Reshaping a minibinder against a bacterial Ig-like domain

A methionine in one strand of the target offers a binder both a greasy side chain and a backbone open to hydrogen bonding. The target is a bacterial Ig-like domain-containing protein, and the binder is a helical miniprotein. Every structure and outcome here is computed, and none is measured.

Target: MAEILSLDINPTSGKQGDMVTAVVKATPDTKSVYGRIPEYGYMLQFRKEGDVFKLSMQIPYGAPPGVYMVSVYAVDNEGNRGEEKRFNFQVL

Starting binder: DKLKRLLFKYQMGQKQIEQFVDNIFDDDGDGDDDDDDDEFYKHMVKDPDMAPVADLVKKLARQGGSKDDVLRKAQDLLRRFFRREVAKLNQ

Predicted starting complex, target first:
Amino acid sequence: MAEILSLDINPTSGKQGDMVTAVVKATPDTKSVYGRIPEYGYMLQFRKEGDVFKLSMQIPYGAPPGVYMVSVYAVDNEGNRGEEKRFNFQVL
Amino acid sequence: DKLKRLLFKYQMGQKQIEQFVDNIFDDDGDGDDDDDDDEFYKHMVKDPDMAPVADLVKKLARQGGSKDDVLRKAQDLLRRFFRREVAKLNQ
């Protein structure tokens, strides 16, 4: 079963326009890693880079200040979805 | 406030298109099988503004379009939708 082992977000807070990088480690049977922002209905996919999954992006200029819950999960080659792990990110 | 939410959606939409195109051209390279229509495509088609863009990407890729050309055309379509929504704020 594909599962999220850890997530590191750097930085953990920032202003619109700042770059944020999230790095996910998942179990070896993981094909894909997705992140969701449920409050707004957005989904993003992490890119597999070696033995980790990464996502780098700017904080969108339209994002209101506040705390965003990011929910992350892994999917294996058979489409089985692991348990979601929740993390917070603060937009200043 | 409504303009900021449109900007947020537009910027997230552009990122989602970029990732979807990457999936189609980089991930398995085997073509247009439904397995390539995983959670990301299913997510995108729930939004009426994103669904035509997602479908355009698949159409152009099936026709043999290059990654860069498909991305550019998909992003242009989303930009037209964004400008239309901004124009509605003036009414």

That methionine is Met43. The binder's first helix runs along its strand and the target's Pro60 to Pro64 loop, while the second helix reaches across toward target Tyr73.

The first candidate is F8W+D26N+D38P. Binder Phe8, in the first helix, nestles between that loop and target Tyr40, Tyr42 and Tyr68; neither aspartate has a lasting contact. On this prediction, the swaps would make binding weaker. Tryptophan keeps the same neighbors, but binder Met12 leaves target Pro60 and binder His43 loses a hydrogen bond. Extra bulk may be responsible, though the other swaps could contribute.

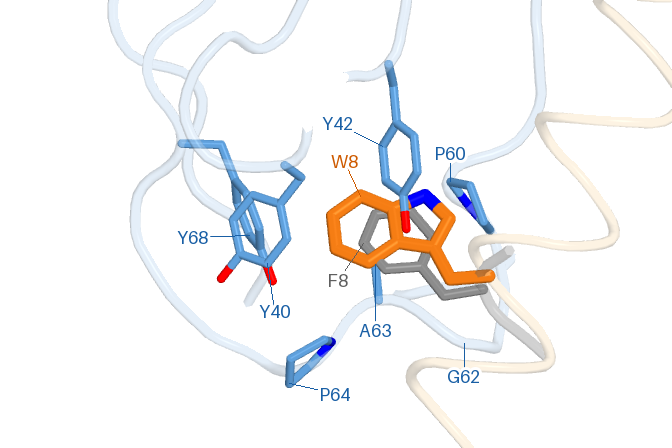
F8W, with the old side chain gray, the new one orange, and target residues including Tyr40, Tyr42 and Pro60 blue. Here and below, any dashes link polar atoms that lie close in one sampled model; only those that persist from model to model count as bonds in the text.

K4T shortens a first-helix lysine that grazes target Gly62. The swap is predicted to be neutral for binding. Threonine sits more snugly on the glycine, apparently too small a gain to matter.

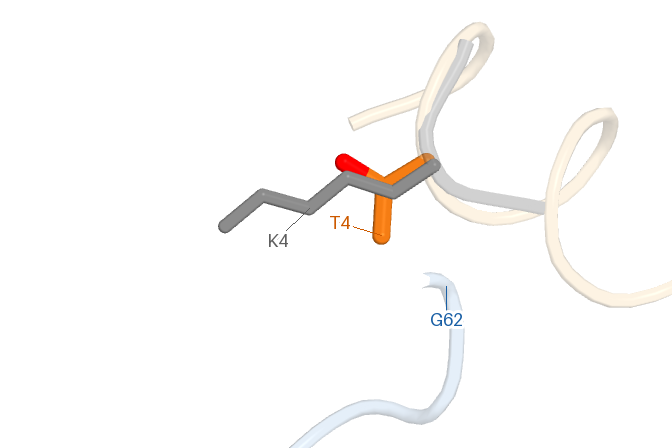
K4T beside target Gly62.

F8M puts a flexible chain in place of the ring among the target's tyrosines. From what the model says, it likely has no effect on binding. Methionine misses target Pro64 and Tyr68 but keeps the rest, suggesting that an aromatic ring is not essential.

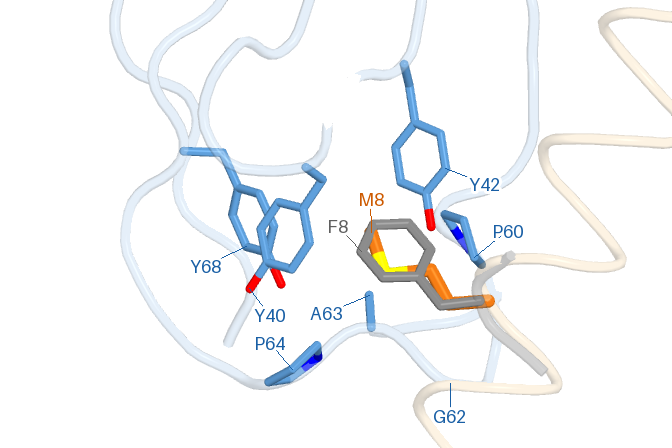
F8M among target Tyr40, Tyr42, Pro60 and Tyr68.

F40L replaces a second-helix phenylalanine resting on target Met43. The variant probably binds more strongly, by prediction, and becomes the best design so far. Leucine only brushes target Tyr34, Met43 and Gln45, so the contacts do not explain the gain.

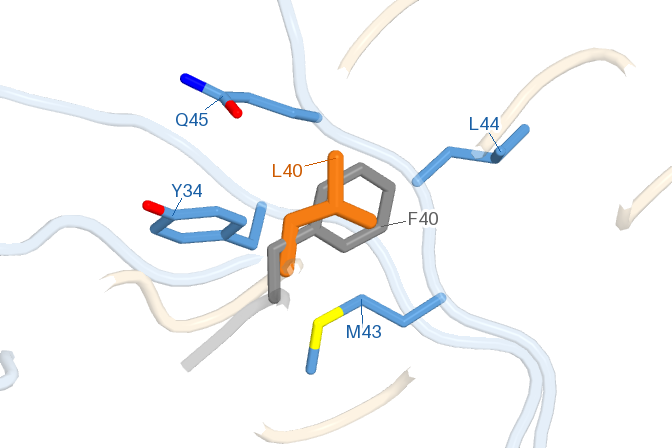
F40L near target Tyr34, Met43 and Gln45.

R5E+Q19N+E39F alters binder Arg5, against target Tyr40; Gln19, against target Leu44 and Gln45; and second-helix Glu39, which touches target Tyr34 and hydrogen-bonds to Tyr73. Set against the best design so far, its predicted binding is inferior. Asn19 preserves its contacts, but Glu5 loses Tyr40 and Phe39 cannot make the hydrogen bond. Either loss could matter.

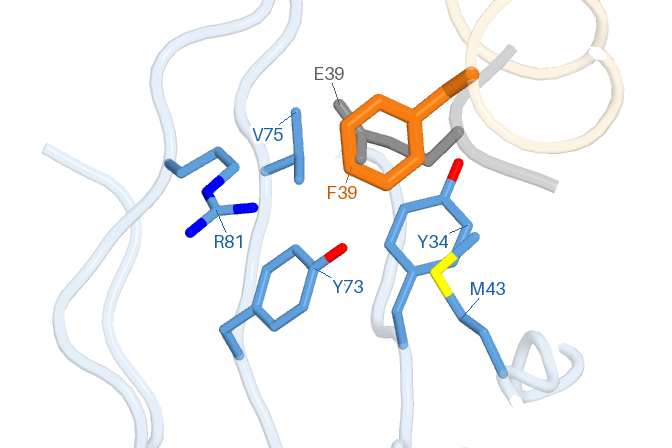
E39F near target Tyr34 and Tyr73.

F8I+Q16M+E39W changes the binder's loop-facing Phe8, its Tyr73-bonded Glu39, and Gln16, which hydrogen-bonds to the backbone of target Met43. Introduced together, the swaps severely compromise predicted affinity. Trp39 gains contacts, but Met16 forfeits the backbone bond, and Ile8 loses target Tyr42, Pro64 and Tyr68. Added hydrophobic contact seemingly cannot compensate.

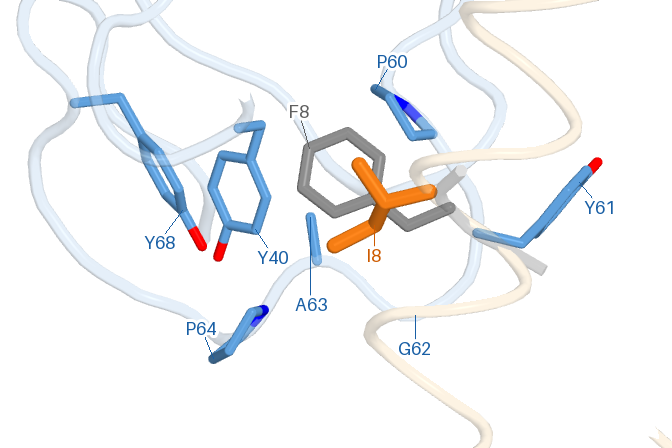
F8I near target Tyr40, Pro60 and Ala63.

F8P removes the same ring from its pocket, this time alone. The prediction is much weaker binding. Like isoleucine, proline fails to reach target Tyr42, which methionine still touches. It may also distort the helix, since it lacks a backbone amide hydrogen.

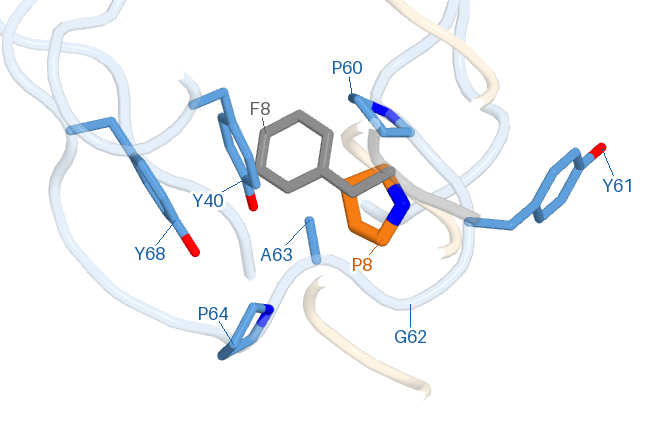
F8P near target Tyr40, Pro60 and Ala63.

D30N removes a charge from a binder loop residue with no stable target contact. It is computed to be neutral for binding. Asparagine finds no partner either, which probably explains the indifference.

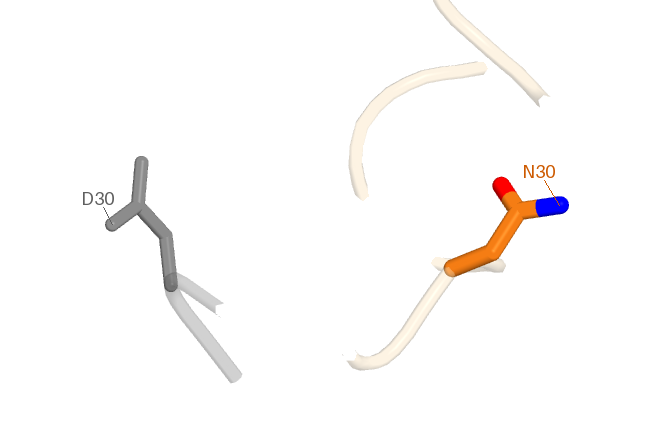
D30N, with the old binder overlaid on the new pose and no target residue near enough to draw.

K4T returns, now alongside Leu40, with the lysine resting on target Gly62. The model says binding is likely unaffected. Threonine keeps that contact, so either side chain appears to serve.

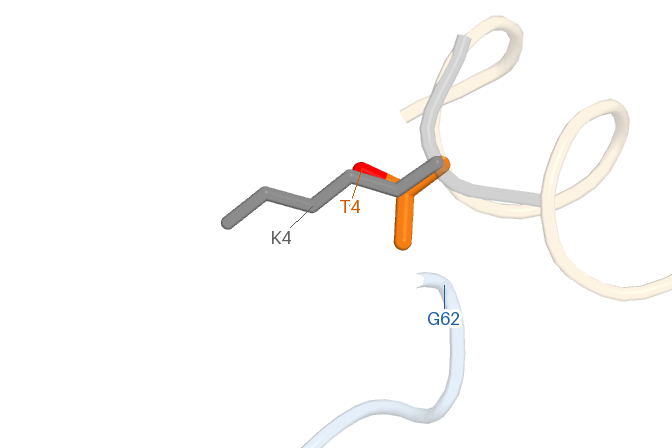
K4T next to target Gly62.

Q19N+E39R+H43N revisits binder Gln19, on target Leu44 and Gln45, and Glu39, on target Tyr34 and Tyr73. It also replaces second-helix His43, which hydrogen-bonds to the backbone of target Gly41 and Met43. This variant is expected to bind more strongly and is carried forward. Arg39 lies along target Tyr34 and Val75 and bonds to the Gly79 backbone, Asn43 retains the Gly41 bond, and Asn19 keeps its contacts. Arginine's long reach plausibly helps, but no swap is isolated.

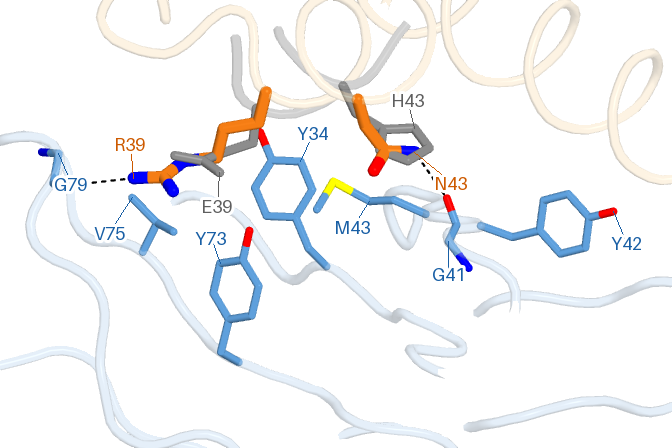
E39R+H43N with target Tyr34, Gly41, Met43, Val75 and Gly79.

N19S+D37E changes binder Asn19, which leans on target Leu44 and Gln45, and Asp37, which has no regular partner. Against the best design so far, modelled binding is far inferior. Serine keeps the bond to the Gln45 backbone but loses the packing there, and binder Leu40 slips off Leu44. Glu37 remains unengaged, so serine may simply be too small.

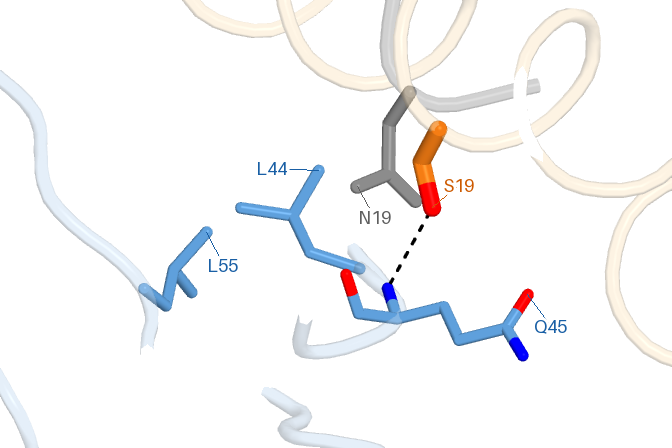
N19S near target Leu44, Gln45 and Leu55.

D30Q+N43V replaces binder Asp30, now salt-bridged to target Lys31, and Asn43, bonded to target Gly41. The pair compromises computed affinity. Gln30 merely skims the lysine, while Val43 touches target Met43 without the hydrogen bond. Either lost polar interaction could be the cause.

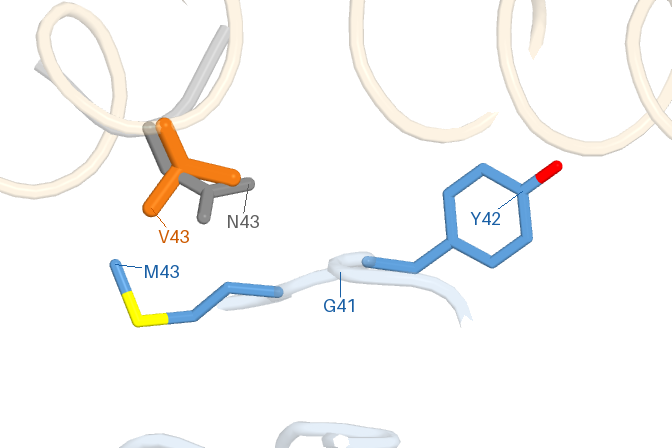
N43V beside target Gly41, Tyr42 and Met43.

F8Y+N43Y enlarges binder Phe8, in its tyrosine-lined pocket, and Asn43, at target Gly41. On this prediction, binding would be much weaker. Tyr8 loses target Pro64 and Tyr68, and Tyr43 lies against the strand without the Gly41 bond. F8M tolerates the same pocket losses, so the missing bond or poorly accommodated tyrosines are likelier explanations.

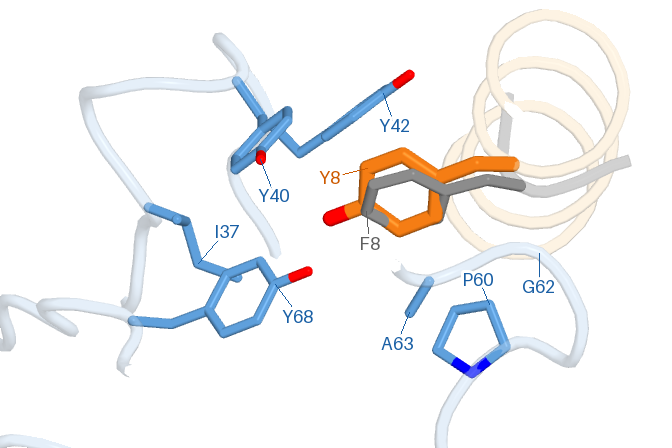
F8Y among target Ile37, Tyr40, Tyr42 and Pro60.

K4T+Q11N shortens binder Lys4, lightly touching target Gly62, and Gln11, which rests on target Pro60 and Tyr61 and bonds to the latter's backbone. The pair is predicted to favor binding and joins the best design so far. Thr4 settles on Gly62, while Asn11 keeps only the hydrogen bond. K4T alone is neutral in earlier designs, which points toward Asn11 or the combination, though the contacts offer no clear reason.

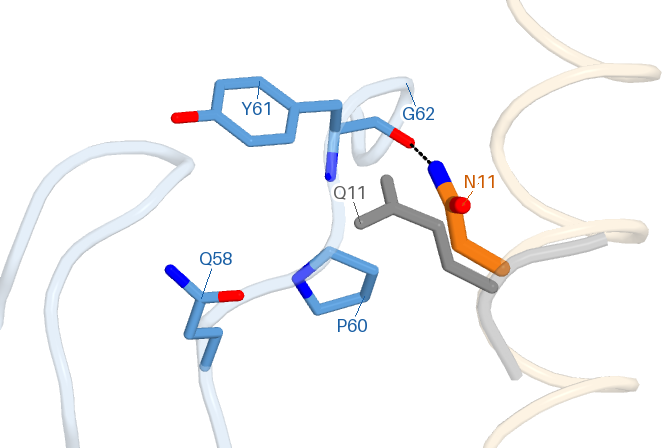
Q11N near target Pro60, Tyr61 and Gly62.

K15I+Q16M+K73E changes binder Lys15 and Gln16, bonded to the backbone of target Ser56 and Met43 respectively, plus fourth-helix Lys73, outside the interface. From what the model says, binding likely stays the same. Both bonds vanish, but Ile15 and Met16 still touch target Leu44, and binder Asp22 regains a salt bridge to target Arg47. These effects may cancel.

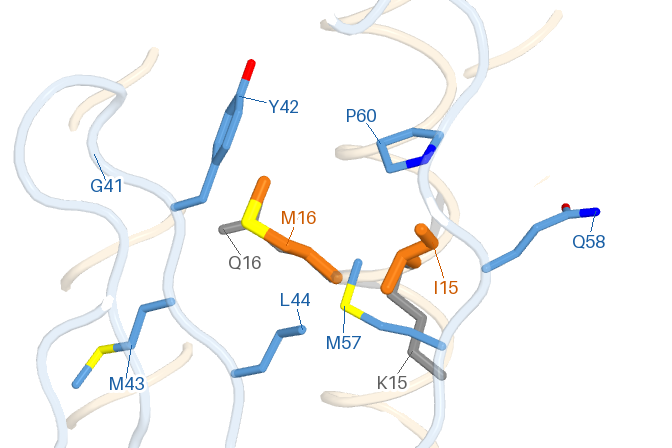
K15I+Q16M near target Tyr42, Met43, Leu44 and Met57.

K9Y+M12K+D36N replaces binder Met12, seated against target Tyr42, Met57 and Pro60, along with Lys9 and Asp36, which make only glancing contacts. The variant is predicted to bind far less strongly. The model cannot place it reliably, so its contacts are unknown. Burying a charge at position 12 is a plausible but unproven cause.

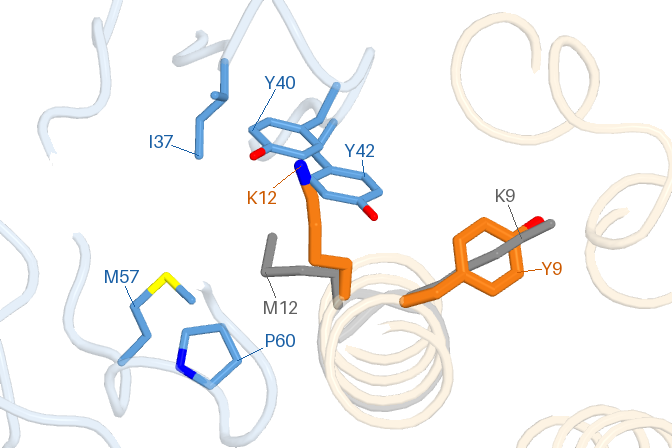
K9Y+M12K, overlaid on the earlier design's pose, near target Tyr42, Met57 and Pro60.

D26E lengthens a first-helix aspartate that lacks a persistent contact. Its predicted binding is indistinguishable from that of the best design so far. Glutamate forms a salt bridge with target Arg47, perhaps too exposed to water to add much.

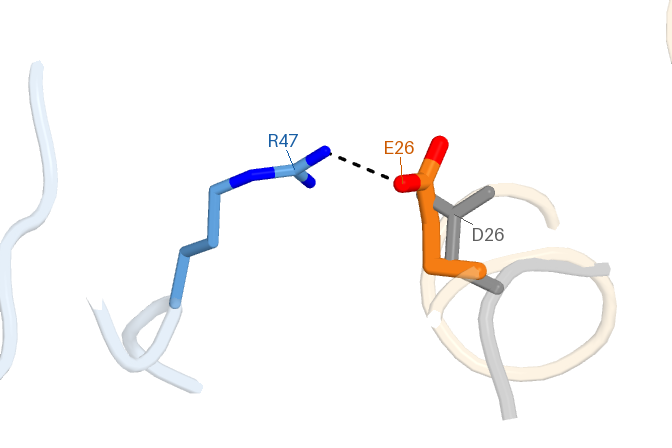
D26E beside target Arg47.

D33E lengthens a binder loop aspartate with no settled partner. Predicted affinity is conserved, presumably because glutamate also stays free of the target.

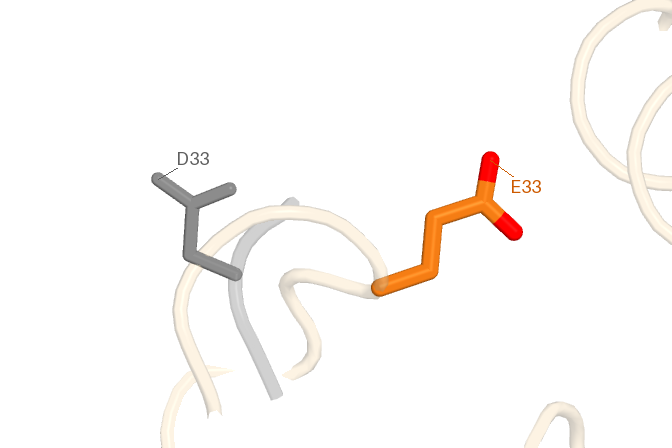
D33E, with the old binder overlaid on the new pose and no target residue near enough to draw.

The overall best design carries K4T+Q11N+Q19N+E39R+F40L+H43N. It is predicted to bind far better than the start, with a confidently modelled interface.

Final binder: DKLTRLLFKYNMGQKQIENFVDNIFDDDGDGDDDDDDDRLYKNMVKDPDMAPVADLVKKLARQGGSKDDVLRKAQDLLRRFFRREVAKLNQ

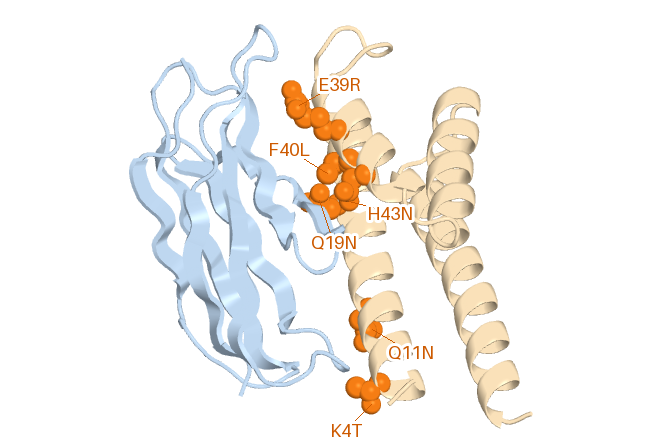
The final complex, with the target pale blue, the binder pale orange, and changed side chains as orange spheres.

The predictions favor a hydrophobic anchor on the binder's first helix: phenylalanine or methionine at position 8, with Met12 beside it, against target Tyr42 and Pro60. Around it, they favor compact hydrogen-bonding side chains, with binder Asn11, Asn19 and Asn43 meeting the backbone of target Tyr61, Gln45 and Gly41. On the second helix, leucine is preferred to phenylalanine at 40, and Arg39 reaches target Gly79. Only Leu40 shows its benefit as a single swap. Binder positions 15 and 16 appear to tolerate either polar or hydrophobic side chains.

The predictions argue against proline at binder position 8. Less certainly, because the swaps come in groups, they disfavor isoleucine or larger rings there, lysine at 12, serine at 19, and valine or tyrosine at 43. Conservative changes to the binder's peripheral aspartates bring no predicted gain.